Fitting a nanobody to a WH1 domain from Strongyloidea

The site on this WH1 domain-containing protein from Strongyloidea poses a problem of mixed chemistry. Its strands expose greasy and aromatic side chains among polar ones, with both acids and arginines nearby. A binder must cover the nonpolar surface without burying polar groups that have no partner.

The target sequence: MAAAAAEVMIYNENRKQWQAPAGCEGKISSIQVLHNAIRQTFRIIAIREQDGAWVLNCNIHHKLKYHTATPTFHQWRDEQRQVYGLNFSSEKEARDFVSAVGQAIDYLNHQFVHGGEYQVPNGEAFYVLSFL

The starting nanobody: QVQLQESGGGLVQAGGSLRLSCVASGRTDVLPIMVWFRQAPGKERKFVAAIINRTTFYAESVKGRFTISRDNAKNTVHLQMNSLKPEDTAVYYCHSRDVDSGEDYWGKGTQVTVSS

Backbone model:
Amino acid sequence: MAAAAAEVMIYNENRKQWQAPAGCEGKISSIQVLHNAIRQTFRIIAIREQDGAWVLNCNIHHKLKYHTATPTFHQWRDEQRQVYGLNFSSEKEARDFVSAVGQAIDYLNHQFVHGGEYQVPNGEAFYVLSFL
Amino acid sequence: QVQLQESGGGLVQAGGSLRLSCVASGRTDVLPIMVWFRQAPGKERKFVAAIINRTTFYAESVKGRFTISRDNAKNTVHLQMNSLKPEDTAVYYCHSRDVDSGEDYWGKGTQVTVSS
Repeated sequence: MAAAAAEVMIYNENRKQWQAPAGCEGKISSIQVLHNAIRQTFRIIAIREQDGAWVLNCNIHHKLKYHTATPTFHQWRDEQRQVYGLNFSSEKEARDFVSAVGQAIDYLNHQFVHGGEYQVPNGEAFYVLSFL
Repeated sequence: QVQLQESGGGLVQAGGSLRLSCVASGRTDVLPIMVWFRQAPGKERKFVAAIINRTTFYAESVKGRFTISRDNAKNTVHLQMNSLKPEDTAVYYCHSRDVDSGEDYWGKGTQVTVSS
């Protein structure tokens, strides 16, 4: 149940290429799925390891399409159609992270379909809980 | 509406220790990351340490000497500062950002003075 290490990338549609966010070229960030247990919301957040800068803050909603383009590179599109990428330091961290994202999406889909309470099953190792 | 209040600053001799605290009040459920910054006289505010859940981050200049920790039951973040040096002299600020709105919150700061 730990943060994953990855380089954050943003796709520049005009230049047709991936770019690091400003000040992040070649730098590793700590990437987490955050769960607000009071509001039952989930986010992907990235914190640059060297100085704690807030690099990425994306809401996870029930229709999020999270694509595992390679074993170490994942991508998705936000609600404003901006495309984000994560270049993970290891395949294990990438696999564990997508499992955490998938559980968040599953939870949200259950809430959307049933309009009610949904309890996350025991022991998902990659939920990172915060907001208290 | 969020307020941050630091405490624990003071005067200490080089090699000594201090423990800073930052108490958050108000809507603390939107503050996933808590950050310490410091500002020496005439200098820009600089990153010291941050915590999000159990994950911690440190400026290179304080690694191995400072430890950030969080007590969620008391909505309090601590900065344990060991092996203090005169260059650690600064006003230390607690900071967070509302994850939903992006609004920044700063405490008023606490002075740390390390004499040689």

All structures and binding outcomes here were computed, and none was measured. Residues are numbered sequentially along each chain, without an antibody numbering scheme. Each candidate was built on the best design so far and compared with it, and every edit was made in the binder.

The first candidate changed Ile52 to Tyr and Phe57 to His, both in CDR2, and was predicted to bind less well. Ile52 had rested against target Leu34, and Phe57 against target Ser30, Ile47 and Glu49. The variant could not be placed reliably. Both edits put more polar groups at largely nonpolar contacts, so either might have been responsible.

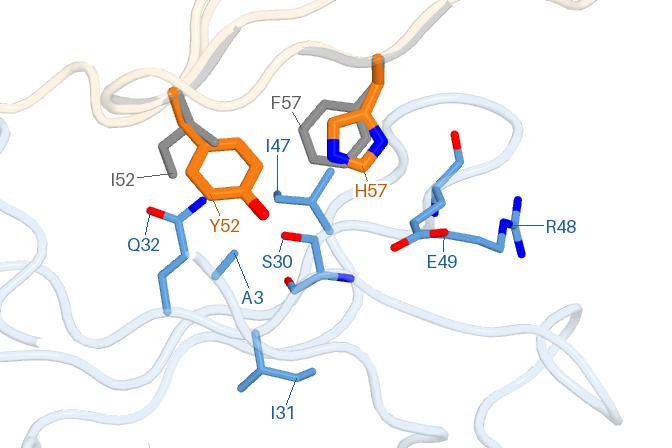
Ile52 to Tyr and Phe57 to His, overlaid on the earlier pose near target Ser30, Gln32, Ile47 and Glu49, with old side chains gray, new ones orange and target residues blue. Each close-up shows one of several predicted models, with close polar atoms joined by dashes; the discussion ignores those that don't recur across predictions.

For Arg27 to Met in CDR1 with Ala59 to Leu in CDR2, the model indicated impaired binding. Arg27 had sat near the like charge of target Arg39, while Ala59 had no lasting contact. Removing a repulsion should help in principle, and with no trustworthy pose, the loss went unexplained.

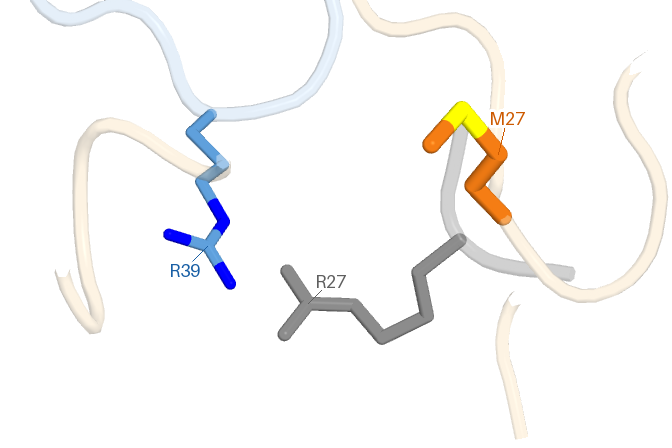
Arg27 to Met, overlaid on the earlier pose near target Arg39.

The Ala59 to Tyr candidate tied on predicted affinity and was not kept. Neither side chain held a steady contact, although binder Asn53 newly met target Leu129. Position 59 seemed to have room for a ring but little use for one.

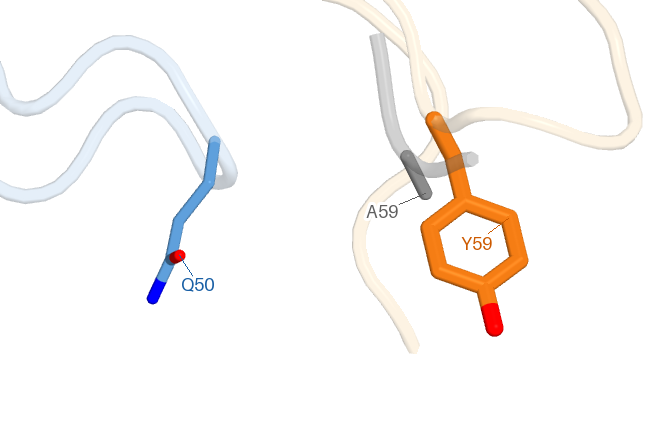
Ala59 to Tyr near target Gln50.

With Arg27 to Gly and, in CDR3, Val99 to Phe, the binder was expected to engage the target less readily. Val99 had nestled against target Arg43 and Trp54, its backbone hydrogen bonded to target Asn57. No dependable pose emerged. A ring might have crowded that spot, or glycine might have loosened CDR1.

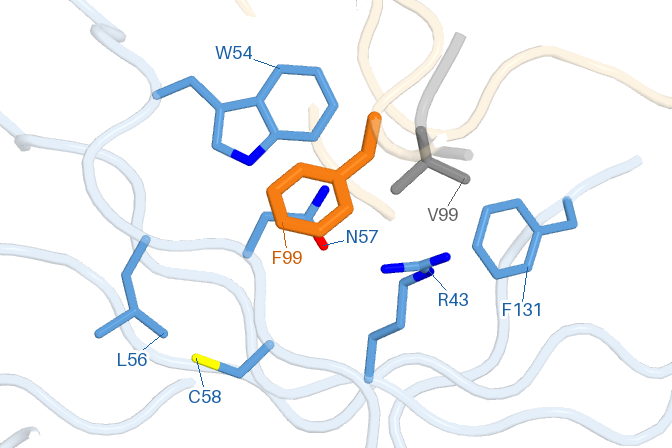
Val99 to Phe, overlaid on the earlier pose near target Arg43, Trp54 and Asn57.

Asp29 to Lys and Pro32 to Phe, both in CDR1, made predicted binding deteriorate. Asp29 had formed a salt bridge with target Arg39, made a backbone hydrogen bond to target Asn36 and touched target Ile38. Pro32 had lain against target Leu34 and Phe131. The new pose was uncertain, and either the reversed charge or the added bulk could have hurt.

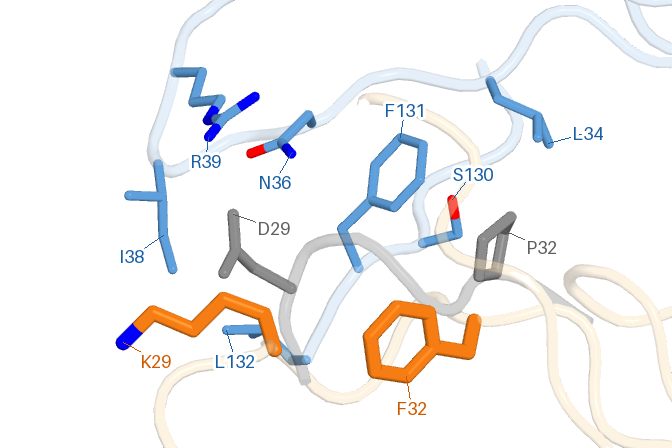
Asp29 to Lys and Pro32 to Phe, overlaid on the earlier pose near target Leu34, Asn36, Arg39 and Phe131.

Ile52 to Leu was a computed improvement and became the best design so far. Leucine kept the contact with target Leu34 and also reached target Gln32. These side chains are isomers, but leucine branches one carbon farther from the backbone, which probably suited the shape of this surface.

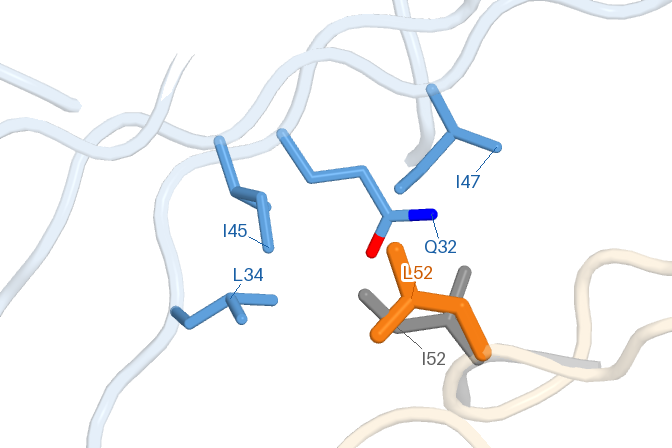
Ile52 to Leu near target Gln32, Leu34, Ile45 and Ile47.

Pro32 to Ala was likely neutral for binding, according to the model, and was set aside. Alanine only grazed target Leu34, where proline had sat snugly. The pose shifted, bringing binder Asn53 to target Leu129 and binder Arg70 to target Phe126, which may have offset the loss.

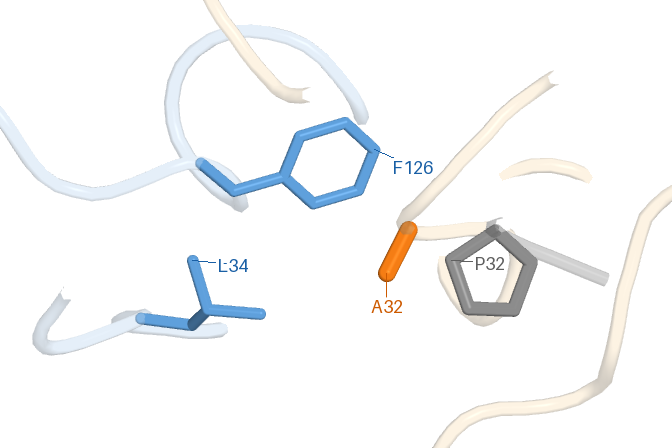
Pro32 to Ala near target Leu34 and Phe126.

For Phe57 to Tyr with Arg97 to Leu in CDR3, the prediction was greatly impaired binding. Phe57 had covered target Ser30, Ile47 and Glu49, and Arg97 had leaned on target Trp54. Arginine can lie favorably along an aromatic ring in a way leucine cannot, but the variant had no reliable pose and the two effects could not be separated.

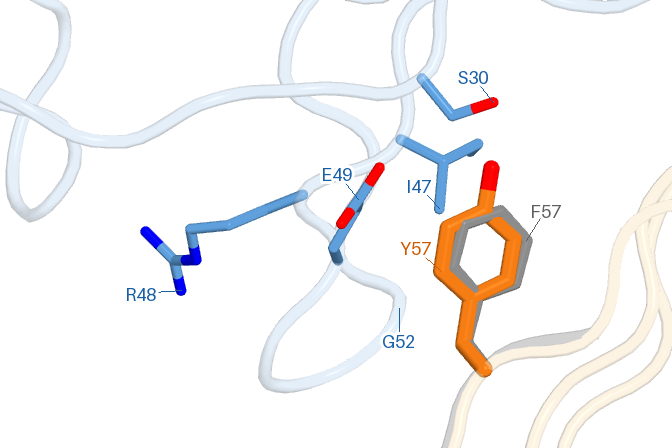
Phe57 to Tyr, overlaid on the earlier pose near target Ser30, Ile47 and Glu49.

The Arg27 to Ser candidate lost on predicted affinity. It removed the positive charge near target Arg39, yet the model could not settle on a pose. This single edit suggested that Arg27 contributed something its contacts did not reveal.

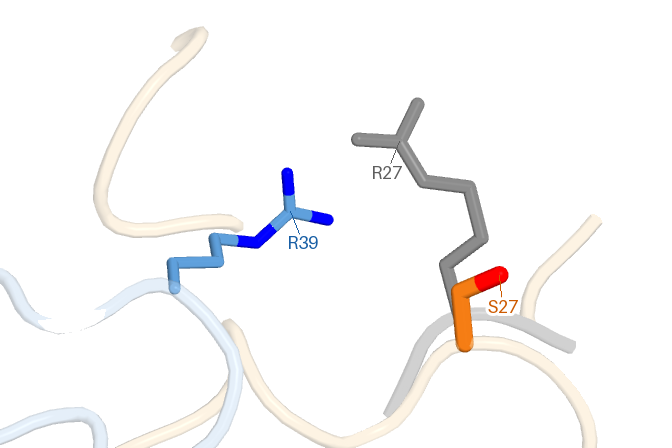
Arg27 to Ser near target Arg39.

With Asn53 to Val in CDR2, the binder was expected to bind more readily, and the edit was carried forward alongside Leu52. Asparagine had hydrogen bonded to target Gln32, whereas valine settled against target Phe126 and Val128. Binder Arg54 gained a salt bridge to target Glu124, and Leu52 lost touch with target Leu34. Nonpolar contact and the new ion pair apparently outweighed what was given up.

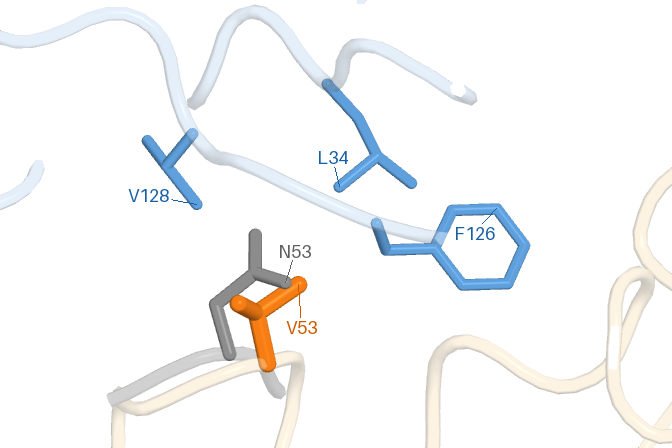
Asn53 to Val near target Leu34, Phe126 and Val128, with the old binder overlaid on the new pose.

Pro32 to Ala with Asp100 to Tyr in CDR3 left predicted binding steady, and neither edit was adopted. Alanine just brushed target Leu34, where proline had met both Leu34 and Phe126. Tyr100 traded a salt bridge with target Arg43 for hydrogen bonds to target Asn36 and Thr41 and contact with target Arg39. Binder Arg54 lost its salt bridge. Gains and losses seemed to cancel.

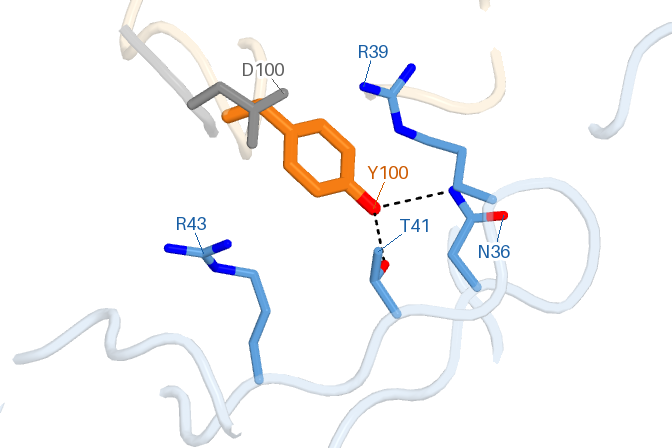
Asp100 to Tyr near target Asn36, Arg39, Thr41 and Arg43.

Asp100 to Tyr alone brought no computed change, so the best design so far stood. The hydroxyl again reached target Asn36 and Thr41, and the ring lay against target Arg39 and Arg43. An acid and a hydroxyl-bearing ring appeared to be comparable answers to these arginines.

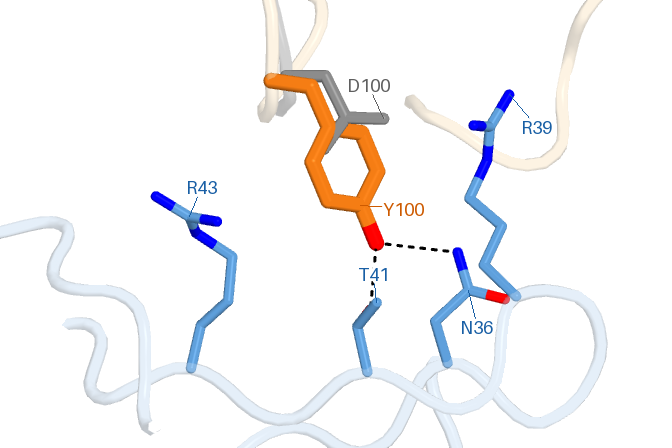
Asp100 to Tyr, as a single edit, near target Asn36, Arg39, Thr41 and Arg43.

Phe57 to Tyr with Tyr58 to Asn, both in CDR2, was predicted to be neutral and was not retained. Tyr57 preserved the ring's contacts and added hydrogen bonds to target Ser30 and Gln32. Position 58 lost its faint touch on target Gln50, while Leu52 regained target Leu34. New hydrogen bonds may only repay the cost of shedding water. Tolerance of Tyr57 here cast suspicion on Arg97 to Leu in the earlier pairing, though the background differed.

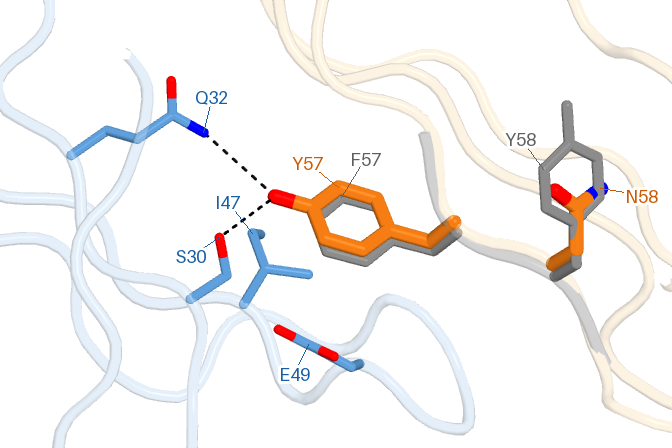
Phe57 to Tyr and Tyr58 to Asn, with target Ser30, Gln32, Ile47 and Glu49.

For Arg27 to Trp, the model indicated weaker binding. Tryptophan removed the like charge near target Arg39 but found no stable partner. Binder Val30 gained contact with target Phe126, while Asp29 lost its backbone hydrogen bond to target Asn36. Since every replacement of Arg27 had fared worse, arginine may have helped hold CDR1 in shape.

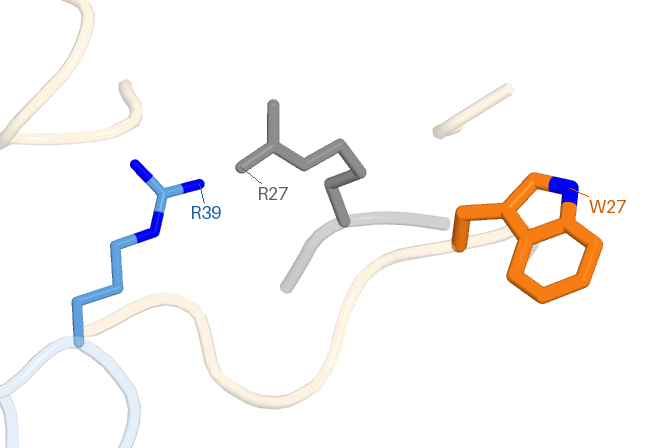
Arg27 to Trp near target Arg39.

The Asp98 to Glu candidate, edited in CDR3, lost on predicted affinity. Aspartate had only skimmed target Trp54, and the longer glutamate made no lasting contact. So small a difference in contacts did not account for the result.

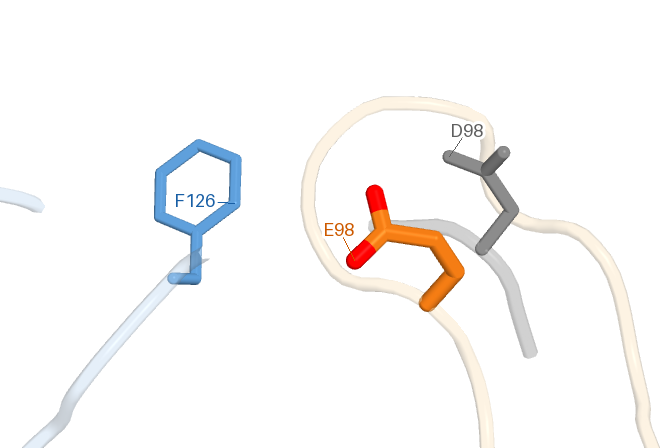
Asp98 to Glu near target Phe126.

With Ile33 to Met in CDR1 and Asp100 to Tyr, the binder was expected to bind more readily, and both edits were kept. Met33 retained isoleucine's contacts with target Ile47 and Trp54 and extended to target Gly52. Tyr100 again replaced the salt bridge with hydrogen bonds and ring contacts, while Val99 lost touch with target Arg43. Because Tyr100 alone had tied on this background, the gain probably came from the longer, more flexible methionine, by itself or together with the tyrosine.

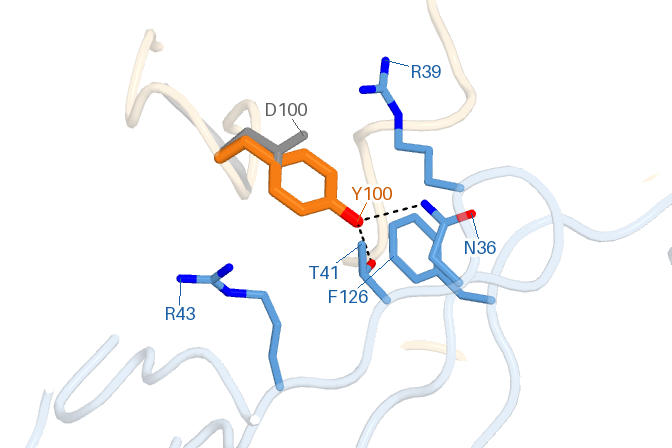
Asp100 to Tyr near target Asn36, Arg39, Thr41, Arg43 and Phe126.

Returning Leu52 to Ile made predicted binding deteriorate sharply. Leucine now touched target Ile47, and isoleucine touched both Ile47 and Leu34. However, binder Val53 slid from target Leu34 and Val128 to Leu129, and binder Pro32 exchanged target Phe126 for Phe131. Branching next to the backbone may have unseated these neighbors, so an added contact did not mean a better fit.

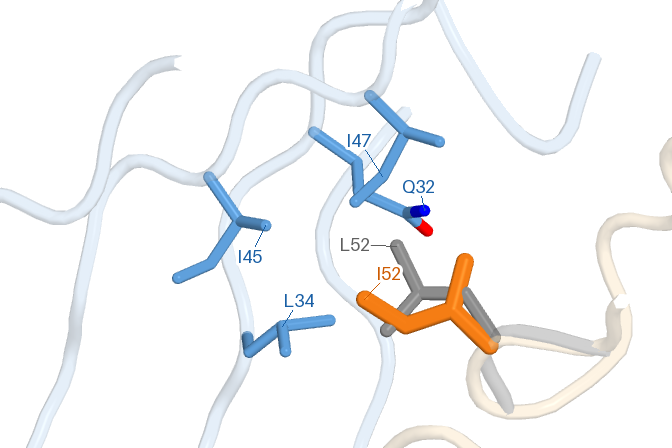
Leu52 to Ile near target Gln32, Leu34, Ile45 and Ile47.

Asp29 to Val with Leu52 to Tyr was a large computed regression. The edits removed the acid paired with target Arg39 and put a bulky ring where leucine had met target Ile47. No credible pose resulted. Both positions had also been edited in earlier losing pairs, and neither edit could be blamed alone.

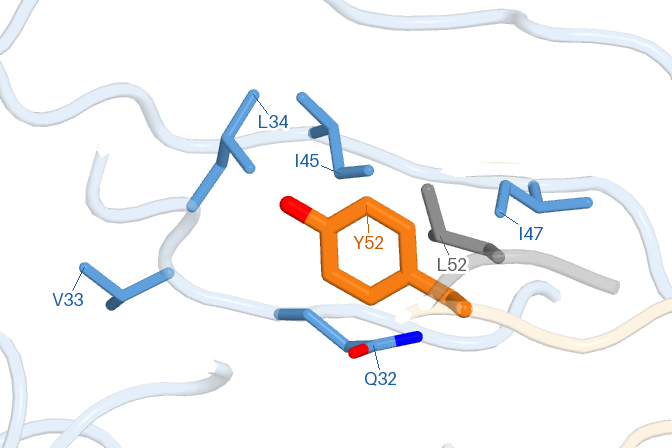
Leu52 to Tyr, overlaid on the earlier pose near target Gln32, Leu34, Ile45 and Ile47.

The best design overall carried Ile33 to Met, Ile52 to Leu, Asn53 to Val and Asp100 to Tyr. It was predicted to bind far better than the start, with moderate confidence in the modelled interface.

Its sequence: QVQLQESGGGLVQAGGSLRLSCVASGRTDVLPMMVWFRQAPGKERKFVAAILVRTTFYAESVKGRFTISRDNAKNTVHLQMNSLKPEDTAVYYCHSRDVYSGEDYWGKGTQVTVSS

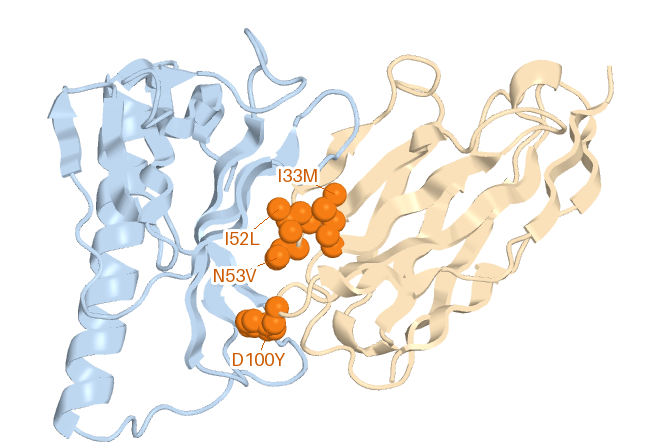
The whole final complex, with the target pale blue, the binder pale orange and the side chains that differ from the start as orange spheres.

The predictions favored well-shaped nonpolar side chains over the target's greasy strands: leucine at binder position 52 against target Ile47, valine at 53 against target Leu34, Phe126 and Val128, and probably methionine at 33 against target Ile47, Gly52 and Trp54. Position 57 accepted phenylalanine or tyrosine, and 100 accepted aspartate or tyrosine beside the target's arginines. Edits at 32 and 59 offered no gain.

They also favored keeping binder Arg27, despite its like-charged neighbor, and Asp98. Evidence from paired edits, which is less direct, supported keeping Asp29 opposite target Arg39, and Arg97 and Val99 against target Trp54. The clearest things to avoid were isoleucine at 52 and replacement of Arg27, while bulky rings at 32, 52 and 99 appeared only in candidates predicted to bind worse.